Biochemist: What is the target?

Structural biologist: A UBC core domain-containing protein from Ochrophyta, possibly just one domain of it. The site comprises a strand edge, neighbouring loops and a helix face.

Biochemist: The target sequence is: MKGTKGSLYEGETYRLRVQFPPNYPTEPPSAYFLQPTPRHEHVYTNGDICLSLLGKDWRPNMTAQSIAMSILSILSGAGRKSLPMDNAAHAQNKPGQKQDDWVYHDDNC

The starting design, a 65-residue minibinder, is: SEEEEEEEELLEELKKAVKEFSKEIDKAASGGKVKSLEIEFTFKNKKSLIRLIKVTVEPAPKKKN

Computed backbone of the complex, before any changes:
């Protein structure tokens, strides 16, 4: 019997905050999960999300919708509940900081 | 498959809903009137749903109360 394709987050609810900088849409918005955060290889325990569209791949014609759909896509496609390799170092920071120095773990998200 | 079809249909519904609020929200955010949003992701019945649950705007110049 084939199993049903669902997300690892079945039965769960998460909240995302999207903040707009003064020069939006020239600069990307910041987006981070509020507590509790999903366990995902691209989501830090402080709520930050390692997604290149929130930084280097941002384009001014994108919207909050684009970001929300991208985040849904990475959650829906997760193969296991884990954390980024650098979570211990990164999650000490306040969430929602600029993504100037972030290491991107998987550009294929 | 039936599951693949349901997921694709749900995704199309979410795109429309998010797109509609995004147009007005994006316009207001570009004008500096919206500071932040809260968006809820719900995973239920093998479907996912995105809802806009809060909009934070520029502080009002005066409170009524």
């Amino acid at each position: 019997m084939k199993g049903t394709k669902g997300s690892l987050y079945e039965g769960e609810t998460y909240r995302l905050r999207v903040q707009f900088p003064p020069n939006y849409p020239t600069e990307p918005p910041s987006a981070y999960f509020l507590q509790p955060t999903p366990r995902h290889e691209h989501v830090y325990t402080n709520g930050d999300i390692c997604l290149s569209l929130l930084g280097k791949d941002w384009r001014p014609n994108m919207t909050a919708q684009s970001i929300a759909m991208s985040i849904l896509s990475i959650l829906s496609g997760a193969g296991r509940k884990s954390l980024p390799m650098d979570n211990a170092a990164h999650a000490q920071n306040k969430p929602g900081q600029k993504q100037d120095d972030w290491v991107y773990h998987d550009d294929n998200c | 498959s039936e599951e693949e079809e349901e997921e694709e249909e749900l995704l199309e519904e979410l795109k429309k809903a998010v797109k509609e609020f995004s147009k007005e929200i994006d316009k207001a955010a570009s004008g500096g009137k919206v500071k932040s949003l809260e968006i809820e992701f719900t995973f239920k019945n093998k479907k996912s749903l995105i809802r806009l649950i809060k909009v934070t705007v520029e502080p009002a110049p005066k409170k009524k109360n």

Structural biologist: The structures and outcomes here are all computed, so every effect on binding is a prediction, never a measurement.

Biochemist: The starting design is the current lead. Its Asp26, in the helix, hydrogen-bonds to target Tyr24 and rests against Thr63. Would you expect p.Asp26Tyr to help it engage the target?

Structural biologist: No, predicted engagement is about the same. The tyrosine lies against target Tyr24, Pro25 and Thr63 and hydrogen-bonds to the Pro60 backbone, perhaps an even trade.

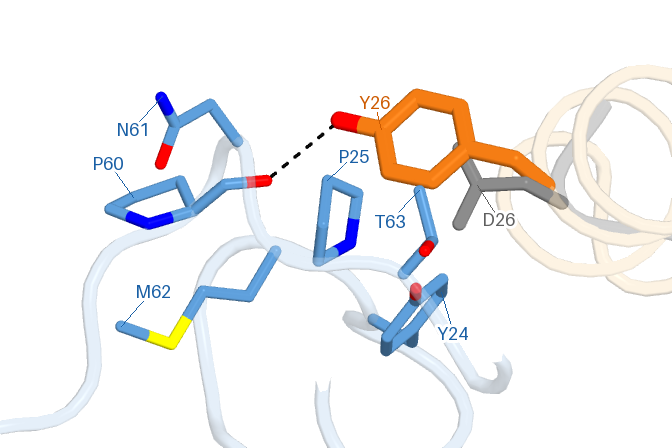
The p.Asp26Tyr mutation near target Tyr24, Pro25, Pro60 and Thr63, with the old side chain gray, the new one orange and target residues blue. These views use one predicted model apiece and draw its polar contacts as dashes; a bond that most other predictions lack is treated as absent in the text.

Biochemist: Binder Leu37, in the first strand, pairs its backbone with target Val18 and touches Phe20. Is p.Leu37Arg likely to make the binder stickier?

Structural biologist: No, it is predicted to be far less sticky. No reliable pose emerges, probably because this greasy patch cannot accommodate a charge.

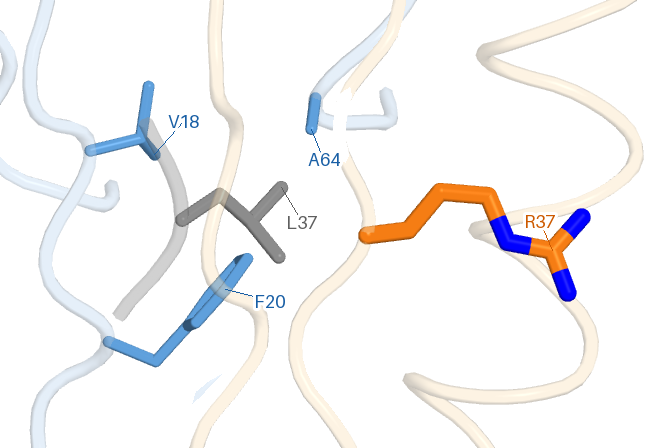
The p.Leu37Arg variant overlaid on the earlier pose, beside target Val18, Phe20 and Ala64.

Biochemist: Along that strand, Glu40 touches target Thr13 and forms a salt bridge with Arg15. Is p.Glu40Lys expected to increase affinity?

Structural biologist: No; essentially no change is expected. Lysine keeps the Thr13 contact, and binder Glu38 takes up the bridge to target Arg15, which may compensate.

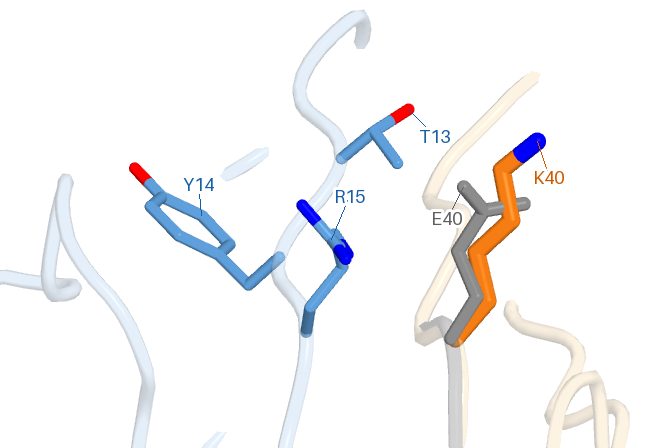
The p.Glu40Lys mutation beside target Thr13, Tyr14 and Arg15.

Biochemist: In the current lead, Glu38 forms a salt bridge with target Arg17 and touches Leu34. Would p.Glu38Lys help engagement?

Structural biologist: No, the prediction is that it hinders engagement. Lysine still touches target Leu34, but the bridge goes, and binder Phe41 and Phe43 lose some packing. Binder Glu58 pairs with target Arg17 instead, yet a positive charge beside the target's arginines seems costly here.

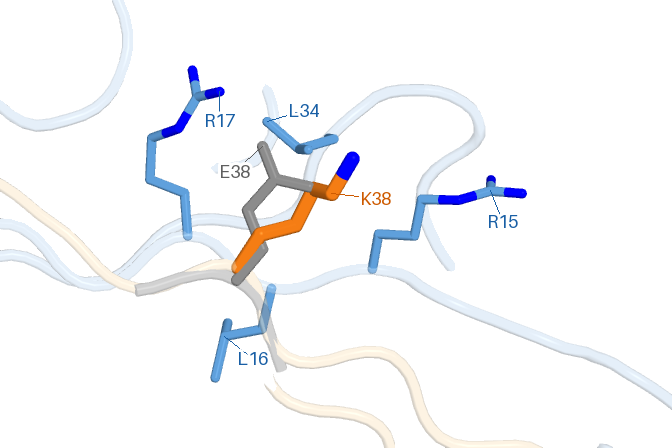
The p.Glu38Lys mutation near target Arg15, Arg17 and Leu34.

Biochemist: Phe43, late in that strand, sits among target Ser7, Tyr9, Leu72 and Leu75, with backbone bonds to Gly11 and Glu12. Is p.Phe43Trp likely to be stickier?

Structural biologist: No, modelled stickiness is about unchanged. Tryptophan keeps those contacts, reaches target Tyr14 and hydrogen-bonds to Ser76. There seems to be room for a larger ring, but no reward.

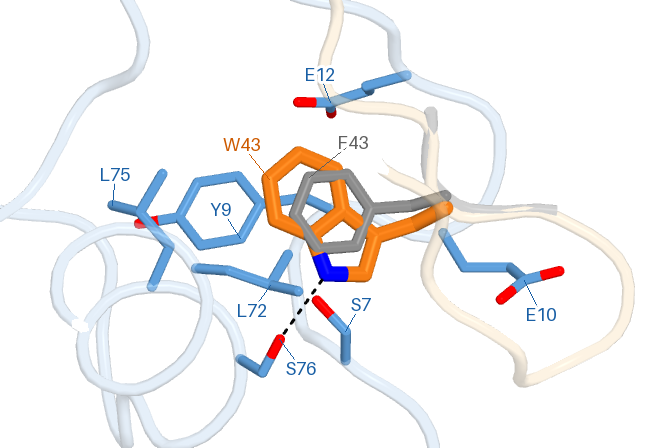
The p.Phe43Trp mutation among target Ser7, Tyr9, Leu72, Leu75 and Ser76.

Biochemist: Binder Phe41 pairs its backbone with target Tyr14 and nestles among Leu16, Phe33, Ala68, Ile71 and Leu72. Is p.Phe41Asp expected to raise affinity?

Structural biologist: No; a large decrease is expected. The binder has no dependable placement. Aspartate would presumably leave this hydrophobic pocket unfilled while burying a charge.

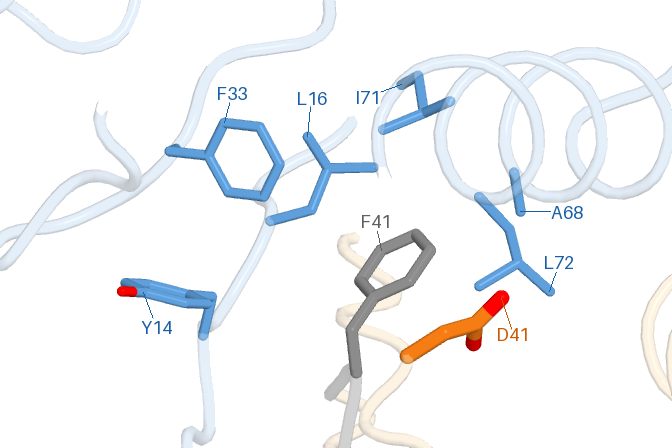
The p.Phe41Asp variant overlaid on the earlier pose, among target Leu16, Phe33, Ile71 and Leu72.

Biochemist: Binder Asp26 contacts target Tyr24 and Thr63, Lys35 makes a backbone bond with target Phe20, and Ser48, in the second strand, touches target Leu72. Would p.Asp26Ser, p.Lys35Val and p.Ser48Pro together help engagement?

Structural biologist: No, predicted engagement seems unaffected. Ser26 has no lasting contact, while Val35 and Pro48 keep their predecessors' partners. A backbone bond can plausibly survive a change of side chain.

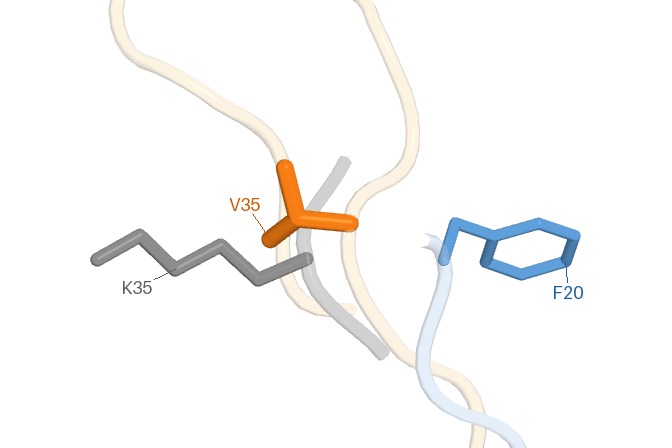
The p.Lys35Val mutation beside target Phe20.

Biochemist: Ala29, in the binder helix, touches target Phe20 and Tyr24. On the strand, Ile39 pairs with and leans on target Leu16, and Lys44 grazes target Glu10. Are p.Ala29Trp, p.Ile39His and p.Lys44Tyr together likely to be stickier?

Structural biologist: No, far less sticky by prediction. There is no trustworthy pose. Tryptophan might crowd the alanine's space, or histidine be too polar for target Leu16, but the effects can't be separated.

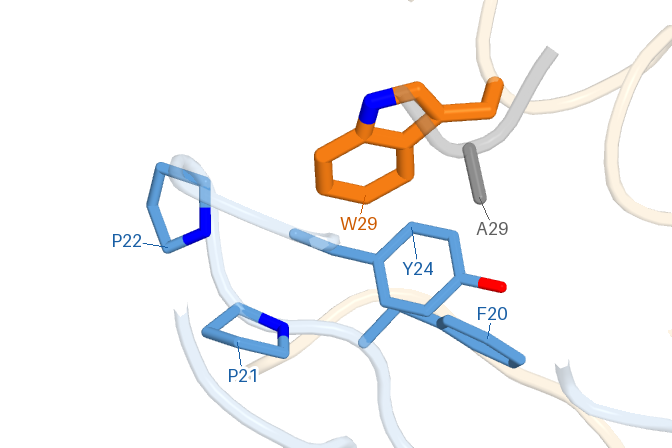
The p.Ala29Trp mutation near target Phe20, Pro22 and Tyr24.

Biochemist: Binder Leu37 meets target Val18 and Phe20, Ile39 meets target Leu16, and Lys44 brushes target Glu10. Is an affinity increase expected from p.Leu37Met, p.Ile39Arg and p.Lys44Leu?

Structural biologist: No; a large decrease is expected. The binder sits differently, and none of the new residues holds a stable contact. Arginine against target Leu16 is a plausible culprit, though it isn't tested alone.

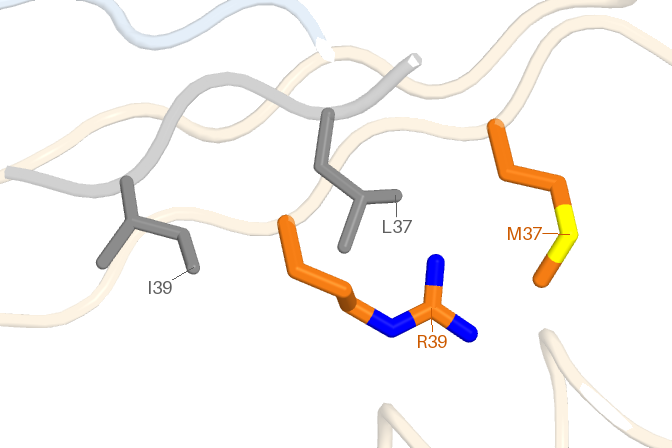
The p.Leu37Met and p.Ile39Arg mutations, with the old binder overlaid on the new pose and no target residue near enough to draw.

Biochemist: Back to binder Phe43, among target Ser7, Tyr9, Leu72 and Leu75. Would p.Phe43Met help engagement?

Structural biologist: No, it is predicted to hinder it. Methionine keeps the backbone bonds and touches target Tyr9, Leu72 and Ser76, but loses Ser7 and Leu75. Since tryptophan is tolerated, a broad ring probably fills this space better than a flexible chain.

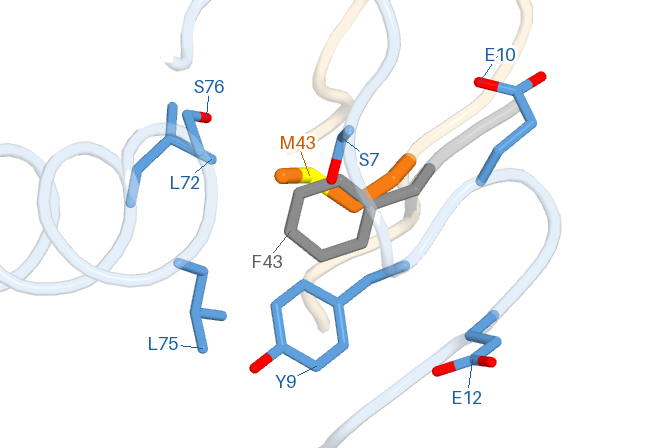
The p.Phe43Met mutation among target Tyr9, Leu72, Leu75 and Ser76.

Biochemist: Ile25, in the binder helix, makes no consistent target contact. Is p.Ile25Leu likely to make the binder stickier?

Structural biologist: Yes, it is predicted to be stickier, and this becomes the current lead. Leucine only skims target Ala64 and Gln65, but binder Leu14 now meets target Met69 and Ser73, and binder Thr42 hydrogen-bonds to target Thr13. Some packing on target Ala68 is lost. Leucine suits helices better than isoleucine and may reseat this one.

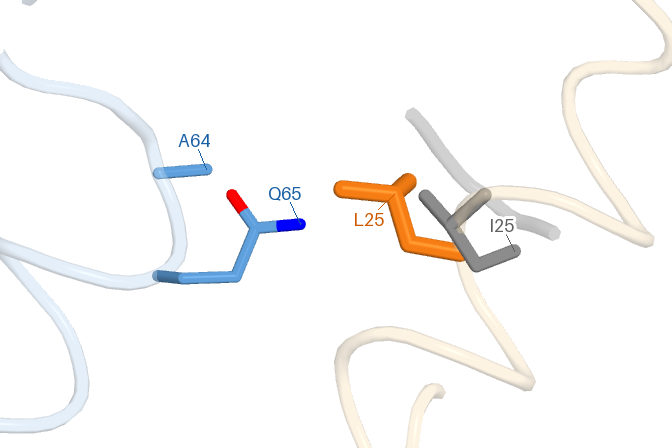
The p.Ile25Leu mutation near target Ala64 and Gln65, with the old binder overlaid on the new pose.

Biochemist: In this lead, Ser22 in the helix hydrogen-bonds to target Gln65, Leu37 meets target Val18 and Phe20, and Lys44 grazes target Glu10. Are p.Ser22Asn, p.Leu37Met and p.Lys44Trp expected to increase affinity?

Structural biologist: No; a decrease is expected. Asn22 keeps the hydrogen bond, Met37 fits against target Val18, Phe20 and Ala64, and Trp44 brushes target Glu10 and Gly11. Binder Phe21 loses target Ala68, but the contacts don't clearly explain the decline.

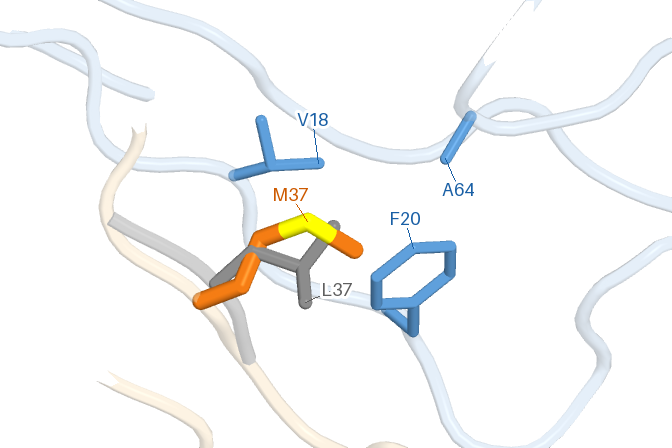
The p.Leu37Met mutation beside target Val18, Phe20 and Ala64.

Biochemist: Binder Ile39 lies on target Leu16. Phe43 touches target Tyr9, Leu72 and Leu75 and bonds to the Gly11 and Glu12 backbone. Lys46, in a loop, contacts target Gly6 and Glu10. Would p.Ile39Leu, p.Phe43Pro and p.Lys46Ser help engagement?

Structural biologist: No, modelled engagement is weaker. Leu39 keeps its contacts, but Pro43 loses the backbone bonds and target Leu72, while Ser46 and Asn45 let go of target Glu10. Proline lacks an amide hydrogen and may fray the strand pairing, though the other mutations could contribute.

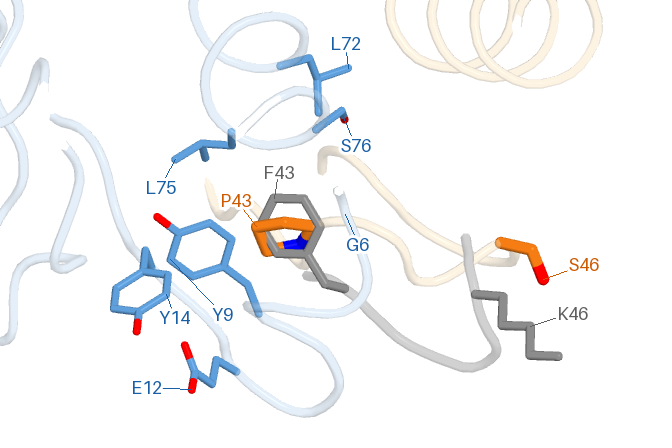
The p.Phe43Pro and p.Lys46Ser mutations near target Gly6, Tyr9, Glu12 and Leu75.

Biochemist: Phe21, in the binder helix, rests on target Gln65 and Ala68. Glu40 touches target Thr13 and bridges to Arg15, and Asn45, in the loop, makes a backbone bond to target Glu10. Are p.Phe21Ile, p.Glu40Leu and p.Asn45Gly likely to be stickier?

Structural biologist: No, they are predicted to be far less sticky. Ile21 loses touch with the target, and binder Leu14 and Ser22 shed contacts. Leu40 keeps the packing without the bridge, and Gly45 keeps its bond. Losing the ring may loosen the helix, but no mutation is isolated.

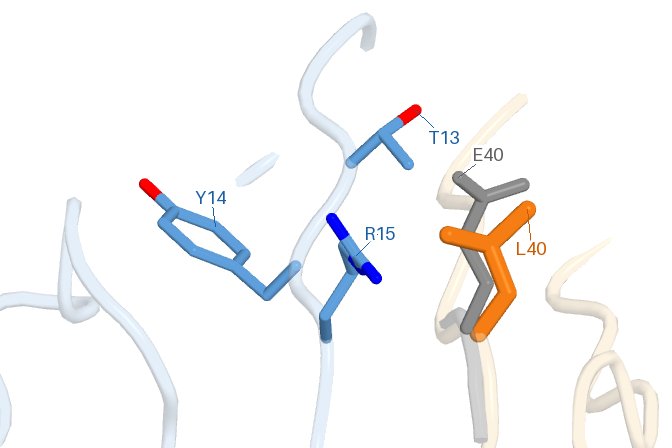
The p.Glu40Leu mutation beside target Thr13, Tyr14 and Arg15.

Biochemist: Binder Asp26 now only grazes target Gln65, Glu40 contacts target Thr13 and Arg15, and its strand neighbour Thr42 hydrogen-bonds to target Thr13. Are p.Asp26Lys, p.Glu40Leu and p.Thr42Ile expected to increase affinity?

Structural biologist: Yes, an increase is expected, making this the current lead. Lys26 has no steady partner, Leu40 lies on target Thr13 and Arg15, Ile42 skims target Glu12 and Thr13, and binder Glu38 gains packing on target Arg17. Nonpolar, strand-friendly side chains may suit this stretch, but the credit is shared. Leu40 also appears in the previous variant, so it guarantees nothing.

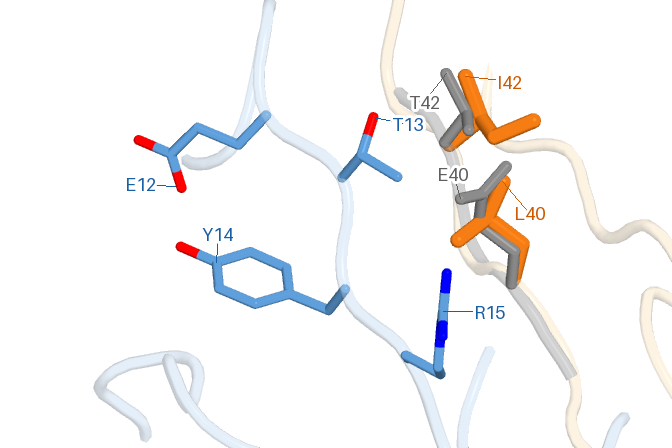
The p.Glu40Leu and p.Thr42Ile mutations beside target Glu12, Thr13 and Arg15.

Biochemist: Binder Ser22 hydrogen-bonds to target Gln65, Phe41 sits among target Leu16, Phe33, Ile71 and Leu72, and Phe43 touches target Tyr9 and Leu75. Would p.Ser22Gln, p.Phe41Tyr and p.Phe43Leu help engagement?

Structural biologist: No, they are predicted to hinder it greatly. Gln22 loses the hydrogen bond. Tyr41 bonds to the target Ala68 backbone but loses Phe33, Leu43 trades target Leu75 for Tyr14, and binder Leu14 loses several helix contacts. A buried hydroxyl and a missing ring could both be costly.

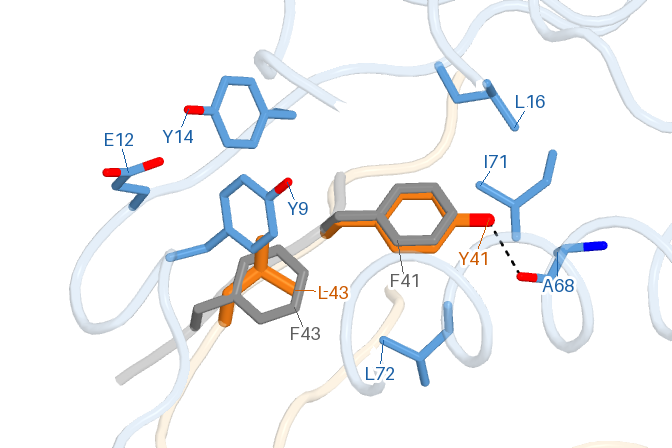
The p.Phe41Tyr and p.Phe43Leu mutations among target Tyr9, Tyr14, Leu16, Ala68 and Leu72.

Biochemist: Lys33, in the loop after the binder helix, just brushes target Pro22. Is p.Lys33Tyr likely to make the binder stickier?

Structural biologist: No, the prediction is far less sticky. Tyrosine finds no stable contact. Binder Leu14 loses target Ser73 and Ser76, and Phe21 loses target Ala68, although Phe41 gains some packing. The helix may shift, but local contacts don't explain so large a drop.

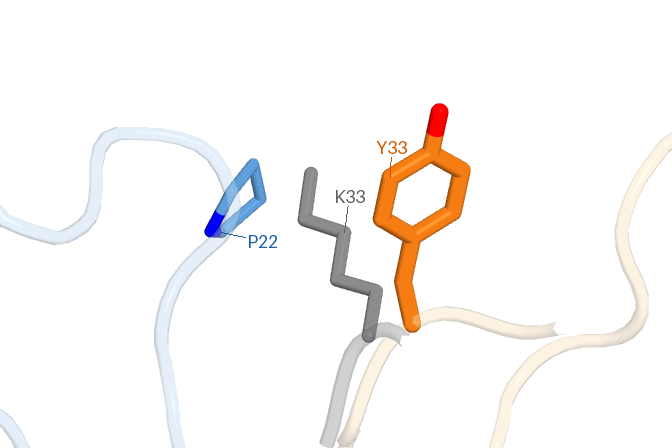
The p.Lys33Tyr mutation near target Pro22.

Biochemist: Which design comes out best?

Structural biologist: The one carrying p.Ile25Leu, p.Asp26Lys, p.Glu40Leu and p.Thr42Ile. It is predicted to bind far better than the start, with a confidently modelled interface.

Its sequence is: SEEEEEEEELLEELKKAVKEFSKELKKAASGGKVKSLEILFIFKNKKSLIRLIKVTVEPAPKKKN

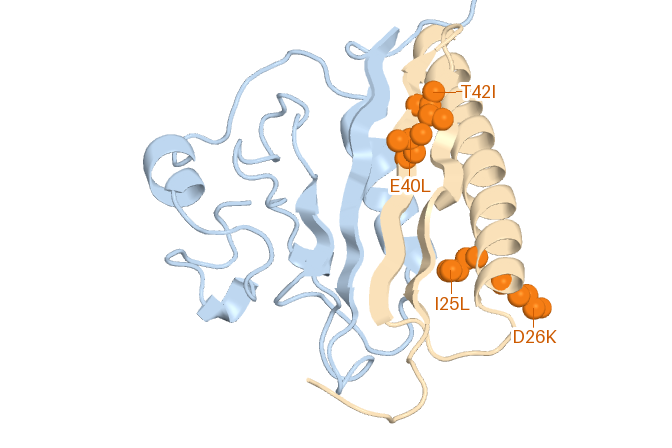
The final complex, with the target pale blue, the binder pale orange and side chains that differ from the start as orange spheres.

Biochemist: So what does this target want from a binder?

Structural biologist: The predictions favor a strand, binder residues 35 to 43, paired with the target's edge from Phe20 to Gly11. They favor hydrophobic side chains facing inward: Leu37 against target Val18 and Phe20, Ile39 against Leu16, Phe41 in the pocket by Phe33, Ile71 and Leu72, and a large aromatic at 43 by Tyr9 and Leu75. On the other face, they favor an acid at binder 38 for target Arg15 and Arg17, while 40 and 42 can be nonpolar.

In the binder helix, they favor leucine at 25, with Leu14, Val18, Phe21 and Ser22 lying along the target helix from Gln65 to Ser76. Binder position 26 is permissive.

They argue against charge at binder 37 or 41, lysine at 38, methionine at 43 and tyrosine at 33. On the weaker evidence of combined mutations, they also discourage polar residues at 39, proline at 43 and removing the ring at 21.